Target, RNA 2',3'-cyclic phosphodiesterase from Aquifex aeolicus: MKVVRAFVGFFTSKSINEVAERIKKEVDLKIMGKWVEPQNVHMTLQFLGDITEAQAIEVIKNLQEISKKNIPFRIKYKGLGVFPDVKRPRVLWIGVSEGANKLTNLAKEVARLNAKKGIIPKNSKNFVPHVTICRIKSYDRKTLNELLRKYRTVEFGEDEVNKIALISSTLTSVGPIYTVVEEFYLGG

Starting nanobody, numbered sequentially along the chain: QVQLVESGGGMVQPGGSLRLSCAASGFTFSYYDMSWVRRAPGKGPEWVSTISGSGDETYYADSVKGRFTISRDNAKNTLYLQMNSLKPEDTALYYCARDLGEYGWGTEFDYWGQGTQVTVSS

Predicted complex (target, then binder):
Amino acid sequence: MKVVRAFVGFFTSKSINEVAERIKKEVDLKIMGKWVEPQNVHMTLQFLGDITEAQAIEVIKNLQEISKKNIPFRIKYKGLGVFPDVKRPRVLWIGVSEGANKLTNLAKEVARLNAKKGIIPKNSKNFVPHVTICRIKSYDRKTLNELLRKYRTVEFGEDEVNKIALISSTLTSVGPIYTVVEEFYLGG
Amino acid sequence: QVQLVESGGGMVQPGGSLRLSCAASGFTFSYYDMSWVRRAPGKGPEWVSTISGSGDETYYADSVKGRFTISRDNAKNTLYLQMNSLKPEDTALYYCARDLGEYGWGTEFDYWGQGTQVTVSS
Repeated sequence: MKVVRAFVGFFTSKSINEVAERIKKEVDLKIMGKWVEPQNVHMTLQFLGDITEAQAIEVIKNLQEISKKNIPFRIKYKGLGVFPDVKRPRVLWIGVSEGANKLTNLAKEVARLNAKKGIIPKNSKNFVPHVTICRIKSYDRKTLNELLRKYRTVEFGEDEVNKIALISSTLTSVGPIYTVVEEFYLGG
Repeated sequence: QVQLVESGGGMVQPGGSLRLSCAASGFTFSYYDMSWVRRAPGKGPEWVSTISGSGDETYYADSVKGRFTISRDNAKNTLYLQMNSLKPEDTALYYCARDLGEYGWGTEFDYWGQGTQVTVSS
């Protein structure tokens, strides 16, 4: 049975696509890793992992239902953070201020409907709205701490969340290739 | 069904070496980062090391840097931990864990093995 690696989410607009490149230049090799290319900058609402074609069909049906019940809303991008924590920074990300609750509710709705079809990993606890900009390989601790402090209250831009998609990914030697399997505009 | 089965533990003298293995099944192994996590007697879990899905990025806790080497063989669906210069404080139950990375939203690992015991004593 064929499976694909997939997630539910959306690609970000131009408002923050340049942020990864600007931060990369600012830290000047003091934080090294896989910096996300502008065309790949995205918000994940639910990571699905490996799903079958039958499961993908069920997810698509759920996303269509969800899109009819939700209207577009604004989000504002603010601050930088790391996962899992500042002592072990593996992922550098941009946070969300305005609209974070609406994103959280949308992610919960996606997870709830998919769970009814048996399509949910055990790890669906607390959603943290974020946009990954670097998968860190090495870093200077002073540089990272100063970066996080400097950007704590900085607003990078905003976006209108007006669609949700099922996106598959294929890992290649030069990075992931993302394919939109199906997308739905909010509001019907 | 996701399964992770660790092996290679045992008793060793300080300064000795062990190689742990973790056999993975039930998922596309190369899609996932993998981690070793240990639990010493009376303590909570302590992250030890992580390797990316492709194997080209590795990460280590400060307490094991220079002594432990994580590796993977994606053709055999197997994760490894080479442990050199072992110390009594390395005594723990060692778990293989599937790592969610950026997709865990603060929950790092979604599946764990049963663990393999490493005891370092003179």

All structures and outcomes here are computed predictions, and none has been tested experimentally.

## Candidate 1: L100M

With L100M, predicted binding comes out probably weaker than for the starting design, which remains the current lead. Either side chain at this CDR3 position rests against target N123, but the pose shifts. Binder Y31 trades packing on target R5 for contacts with F47 and L48, and binder Y59 and E102 lose some packing, so any cost may be indirect.

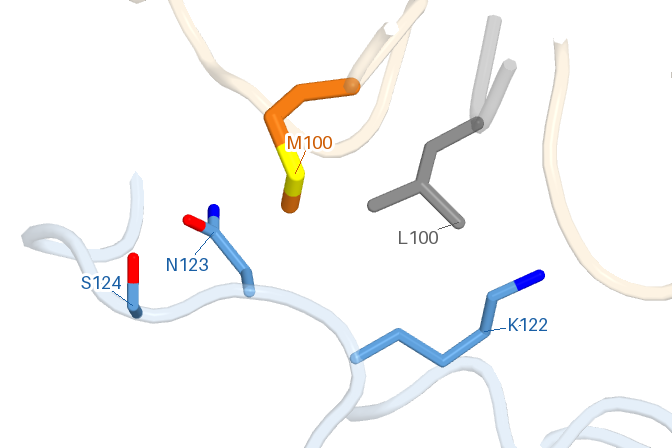
L100M beside target K122, N123 and S124, with the old side chain gray, the new one orange and target residues blue. These views use one predicted model apiece and draw its polar contacts as dashes; a bond that most other predictions lack is treated as absent in the text.

## Candidate 2: Y31Q, D110N

With Y31Q and D110N, the modelled hold on the target loosens, and both are dropped. In CDR1, Q31 keeps the backbone hydrogen bond to target R5 and reaches L171, but loses the tyrosine's packing on R5 and D50. In CDR3, N110 only grazes target K122. The missing ring may matter, as may a lost salt bridge between binder D33 and target R90.

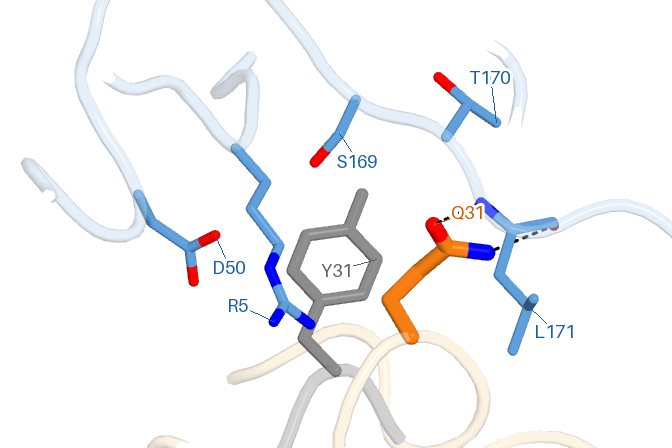
Y31Q with target R5, D50, S169, T170 and L171.

## Candidate 3: K65E

Here K65E raises predicted binding and enters the current lead. This framework position has no steady target contact before or after, and binder Y59 loses its packing on target I136, so the contacts do not explain the gain.

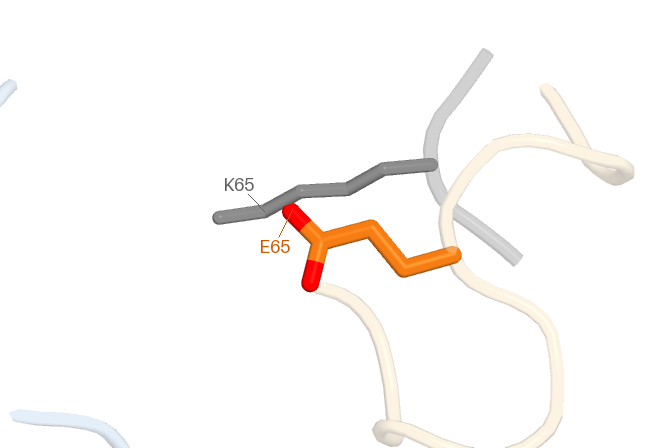
K65E, with no target residue near enough to draw.

## Candidate 4: E57Y

E57Y likely leaves computed complex formation unaffected and is not kept. In CDR2, glutamate packs only on target K137, while tyrosine also covers G33, R135 and I136 and hydrogen bonds to the K34 backbone. Losses elsewhere, including the hydrogen bond from binder S54 to target K34, may offset the broader contact.

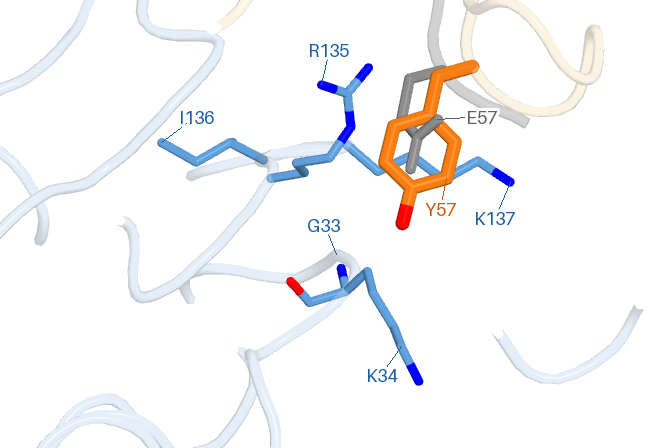
E57Y with target G33, K34, R135, I136 and K137.

## Candidate 5: S52D, L100Q, G101A

S52D, L100Q and G101A likely make the modelled binder neither tighter nor looser, so the current lead stands. In a shifted pose, binder A101 settles against target P84, but Q100 gives up the leucine's contacts with target F47 and K122. D52 in CDR2 only brushes target R135. The packing gained and lost may cancel.

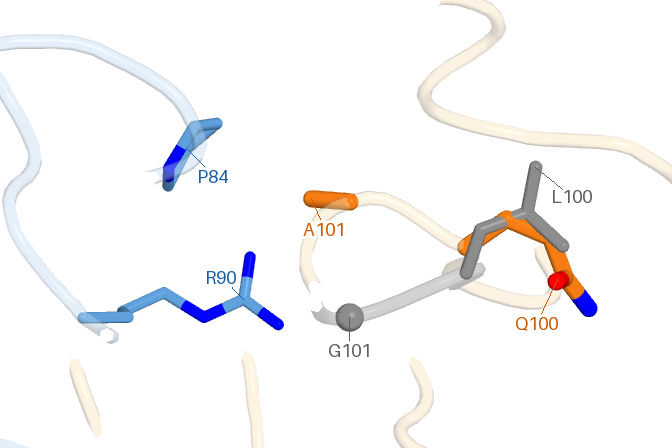
G101A and L100Q with target P84 and R90, the old binder overlaid on the new pose.

## Candidate 6: T50D, E57Y

My reading of the prediction is that T50D with E57Y greatly weakens binding, and the pair is discarded. Binder T50 in CDR2 scarcely reaches target R90, whereas aspartate forms a salt bridge with it. However, binder Y57 now packs only on target K137 and S138, and binder Y31 and Y32 leave target R5 and F47. Since E57Y alone is neutral, T50D is the likely cause, at least in this pairing, perhaps because its salt bridge pulls the loops out of place.

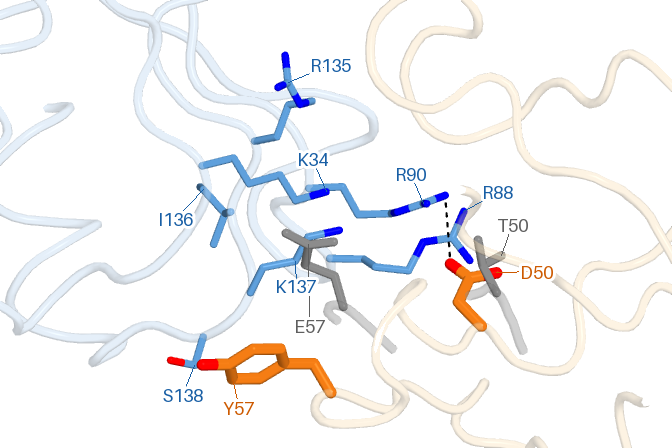
E57Y and T50D with target K34, R88, R90, R135, I136, K137 and S138.

## Candidate 7: E57Y, E108D

With E57Y and E108D, predicted binding comes out about equal to the current lead, and neither is kept. Binder Y57 again hydrogen bonds to the target K34 backbone. In CDR3, the shorter D108 exchanges packing and hydrogen bonds along target N123 to K125 for packing and a salt bridge at K125 alone, apparently an even trade.

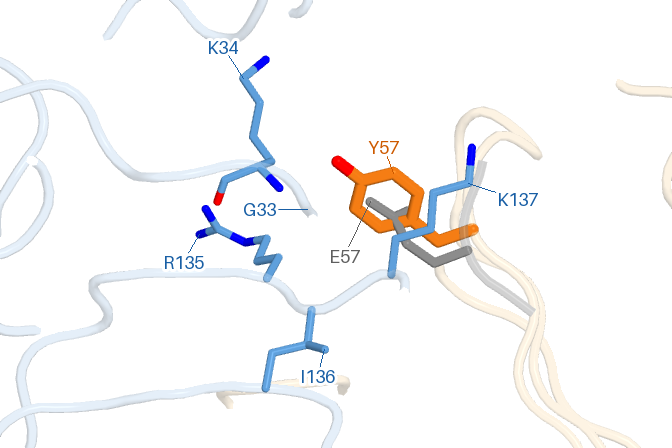
E57Y beside target G33, K34, R135, I136 and K137.

## Candidate 8: S54E, G101A, E108D

With S54E, G101A and E108D, the computed hold on the target tightens, and all three join the current lead. The pose shifts, and binder D108 pairs with target R88 instead of lying along N123 to K125. The added methyl of binder A101 meets target P84, while E54 in CDR2 swaps a hydrogen bond to target K34 for packing on L171. Binder T28 also gains hydrogen bonds to target D50. G101A and E108D each appear in earlier neutral combinations, so the benefit may come from S54E or from the replacements acting together.

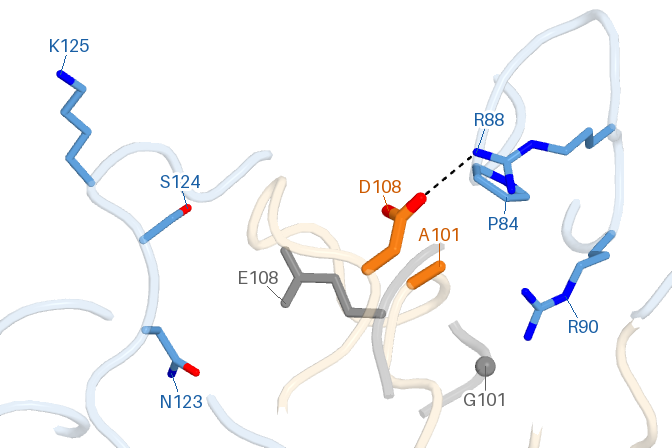
E108D and G101A with target P84, R88, R90, N123, S124 and K125.

## Candidate 9: Y31W, Y103A, G104D, W105Y

Here Y31W, Y103A, G104D and W105Y sharply lower predicted binding, and none is retained. Binder W31 preserves the tyrosine's contacts, and A103 still touches target F47, but the pose moves. Binder D104 gains a salt bridge to target R135 while losing the glycine's backbone hydrogen bond to V128. Binder Y105 lies near target T44, Q46 and F47, away from the tryptophan's seat on A107, K108, A111 and F127. Disruption of this CDR3 stretch plausibly explains the drop, though no single replacement is isolated.

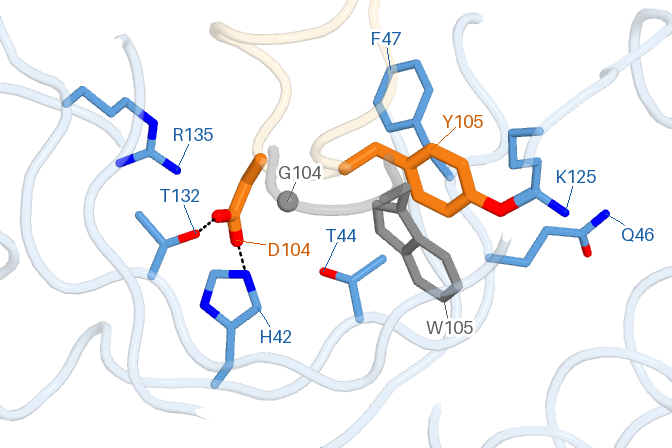
W105Y and G104D with target H42, T44, Q46, F47, K125, T132 and R135, the old binder overlaid on the new pose.

## Candidate 10: S52D, G53P, E57Y, L100M, Y111H

Together, S52D, G53P, E57Y, L100M and Y111H likely favor complex formation in the model, and all five are carried forward. Binder P53 adds packing on target L171. Binder Y57 gives up the glutamate's salt bridge to target R135 but spreads across G33 and R135 to K137, with a hydrogen bond to the K34 backbone. Binder M100 stays on target F47, while binder D52 and H111 make little or no contact. Broader CDR2 packing may help, but the credit belongs to the set.

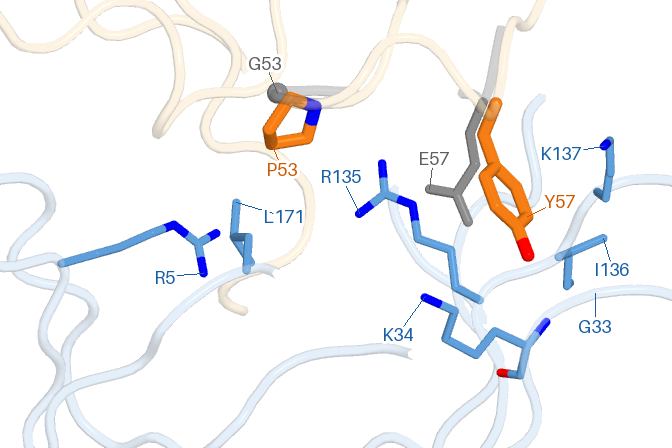
E57Y and G53P with target R5, G33, K34, R135, I136, K137 and L171.

## Candidate 11: Y32H

Y32H likely makes the modelled binder looser than the current lead and is dropped. The CDR1 tyrosine packs against target F47, G49 and D50 and hydrogen bonds to both the backbone and side chain of D50. Histidine only skims these residues, presumably because it is shorter and lacks the hydroxyl. Neighboring binder Y31 also loses hydrogen bonds to target V3 and R5.

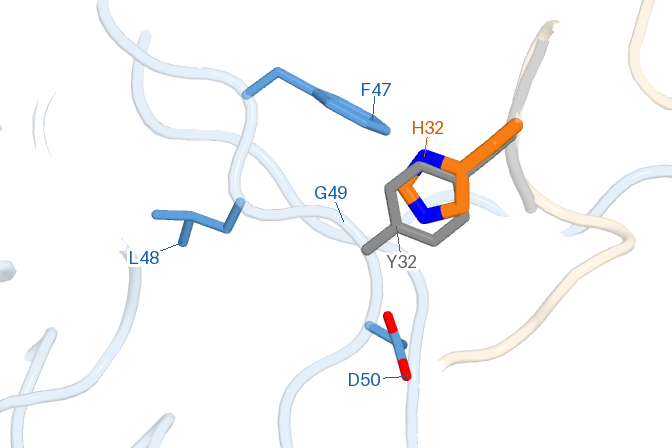
Y32H with target F47, L48, G49 and D50.

## Candidate 12: Y31W, P53S

My guess from the model is that Y31W and P53S leave binding unchanged, so the current lead stays. Binder W31 covers target V3, V4, R5 and D50 as tyrosine does, but without the hydrogen bonds, and binder S53 loses the proline's contact with target L171. These contacts may be dispensable, or offset by gains such as a salt bridge from binder D56 to target K34.

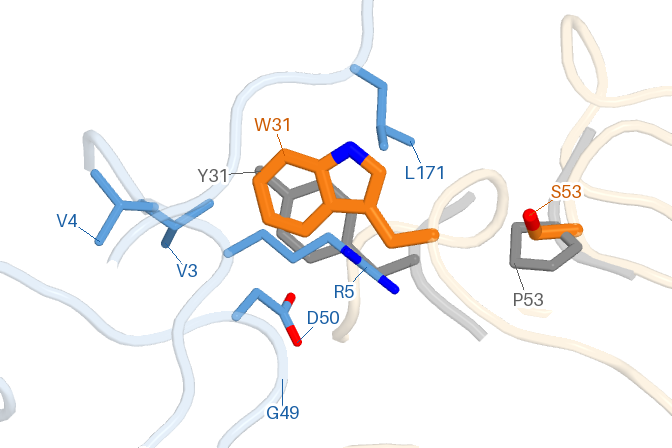
Y31W and P53S with target V3, V4, R5, G49, D50 and L171.

## Candidate 13: E65K, D108E, F109Y

With E65K, D108E and F109Y, predicted binding comes out slightly stronger, and this candidate becomes the current lead. The first two replacements restore starting residues. Binder K65 has no steady contact, and E108 keeps the salt bridge to target R88 despite approaching the like charge of target D85. Y109 in CDR3 just reaches target R88. The contacts offer no clear reason for the small gain.

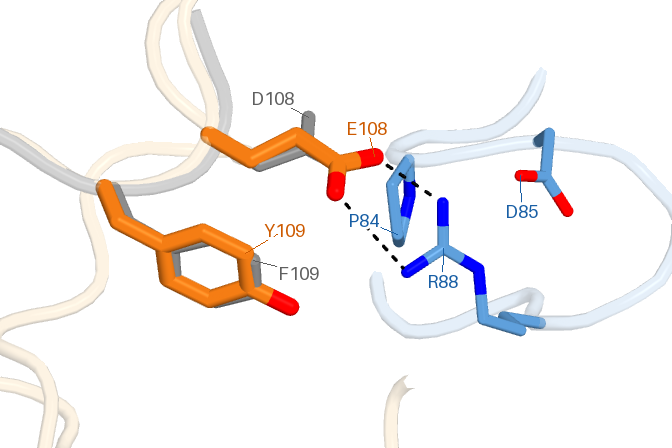
D108E and F109Y with target P84, D85 and R88.

## Candidate 14: A101Y, E102D

With A101Y and E102D, the predicted hold on the target loosens greatly, and both are discarded. Locally, binder Y101 keeps target P84 and adds R88 and R90, while binder D102 retains packing on target V91 and the salt bridge to R135. Farther away, binder T28 loses its packing and hydrogen bonds with target D50. The bulkier ring or the shorter acid may be accommodated at the expense of CDR1.

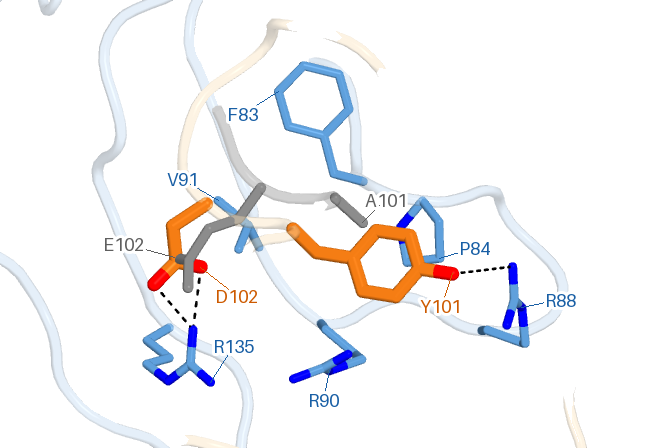
E102D and A101Y with target F83, P84, R88, R90, V91 and R135.

## Final design

Candidate 13 is the best overall and is predicted to bind far better than the start, with a confidently modelled interface. It carries S52D, G53P, S54E, E57Y, L100M, G101A, F109Y and Y111H.

Final sequence: QVQLVESGGGMVQPGGSLRLSCAASGFTFSYYDMSWVRRAPGKGPEWVSTIDPEGDYTYYADSVKGRFTISRDNAKNTLYLQMNSLKPEDTALYYCARDMAEYGWGTEYDHWGQGTQVTVSS

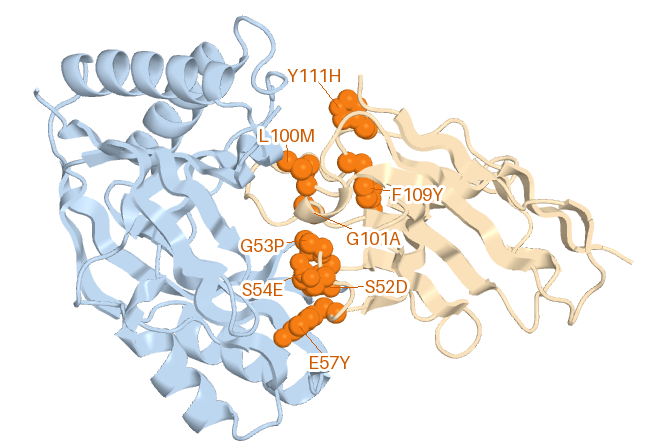
The final complex, with the target pale blue, the binder pale orange and side chains that differ from the start as orange spheres.

## What the predictions favor

In CDR1, the predictions favor T28 and Y32 hydrogen bonding to target D50, and a large aromatic at binder position 31 lying over target V3 to R5. In CDR2, Y57 and Y59 cover target R135 to K137, although E57Y alone brings no predicted gain.

Acidic side chains meet the target's arginines: binder D33 pairs with R90 and R135, D99 with R90, E102 with R135, and either acid at 108 with R88. The favored CDR3 also places a small A101 on target P84, M100 and Y103 on target F47, G104 against the target V128 backbone, and W105 on target A107, K108, A111 and F127.

The predictions argue against histidine at binder position 32 and, on evidence from combined replacements, against glutamine at 31, aspartate at 50, A101Y with E102D, and rewriting 103 to 105. An extra salt bridge is not enough: the designs with new acids at binder positions 50 or 104 each gain one, yet lose established contacts and are predicted to bind far more weakly.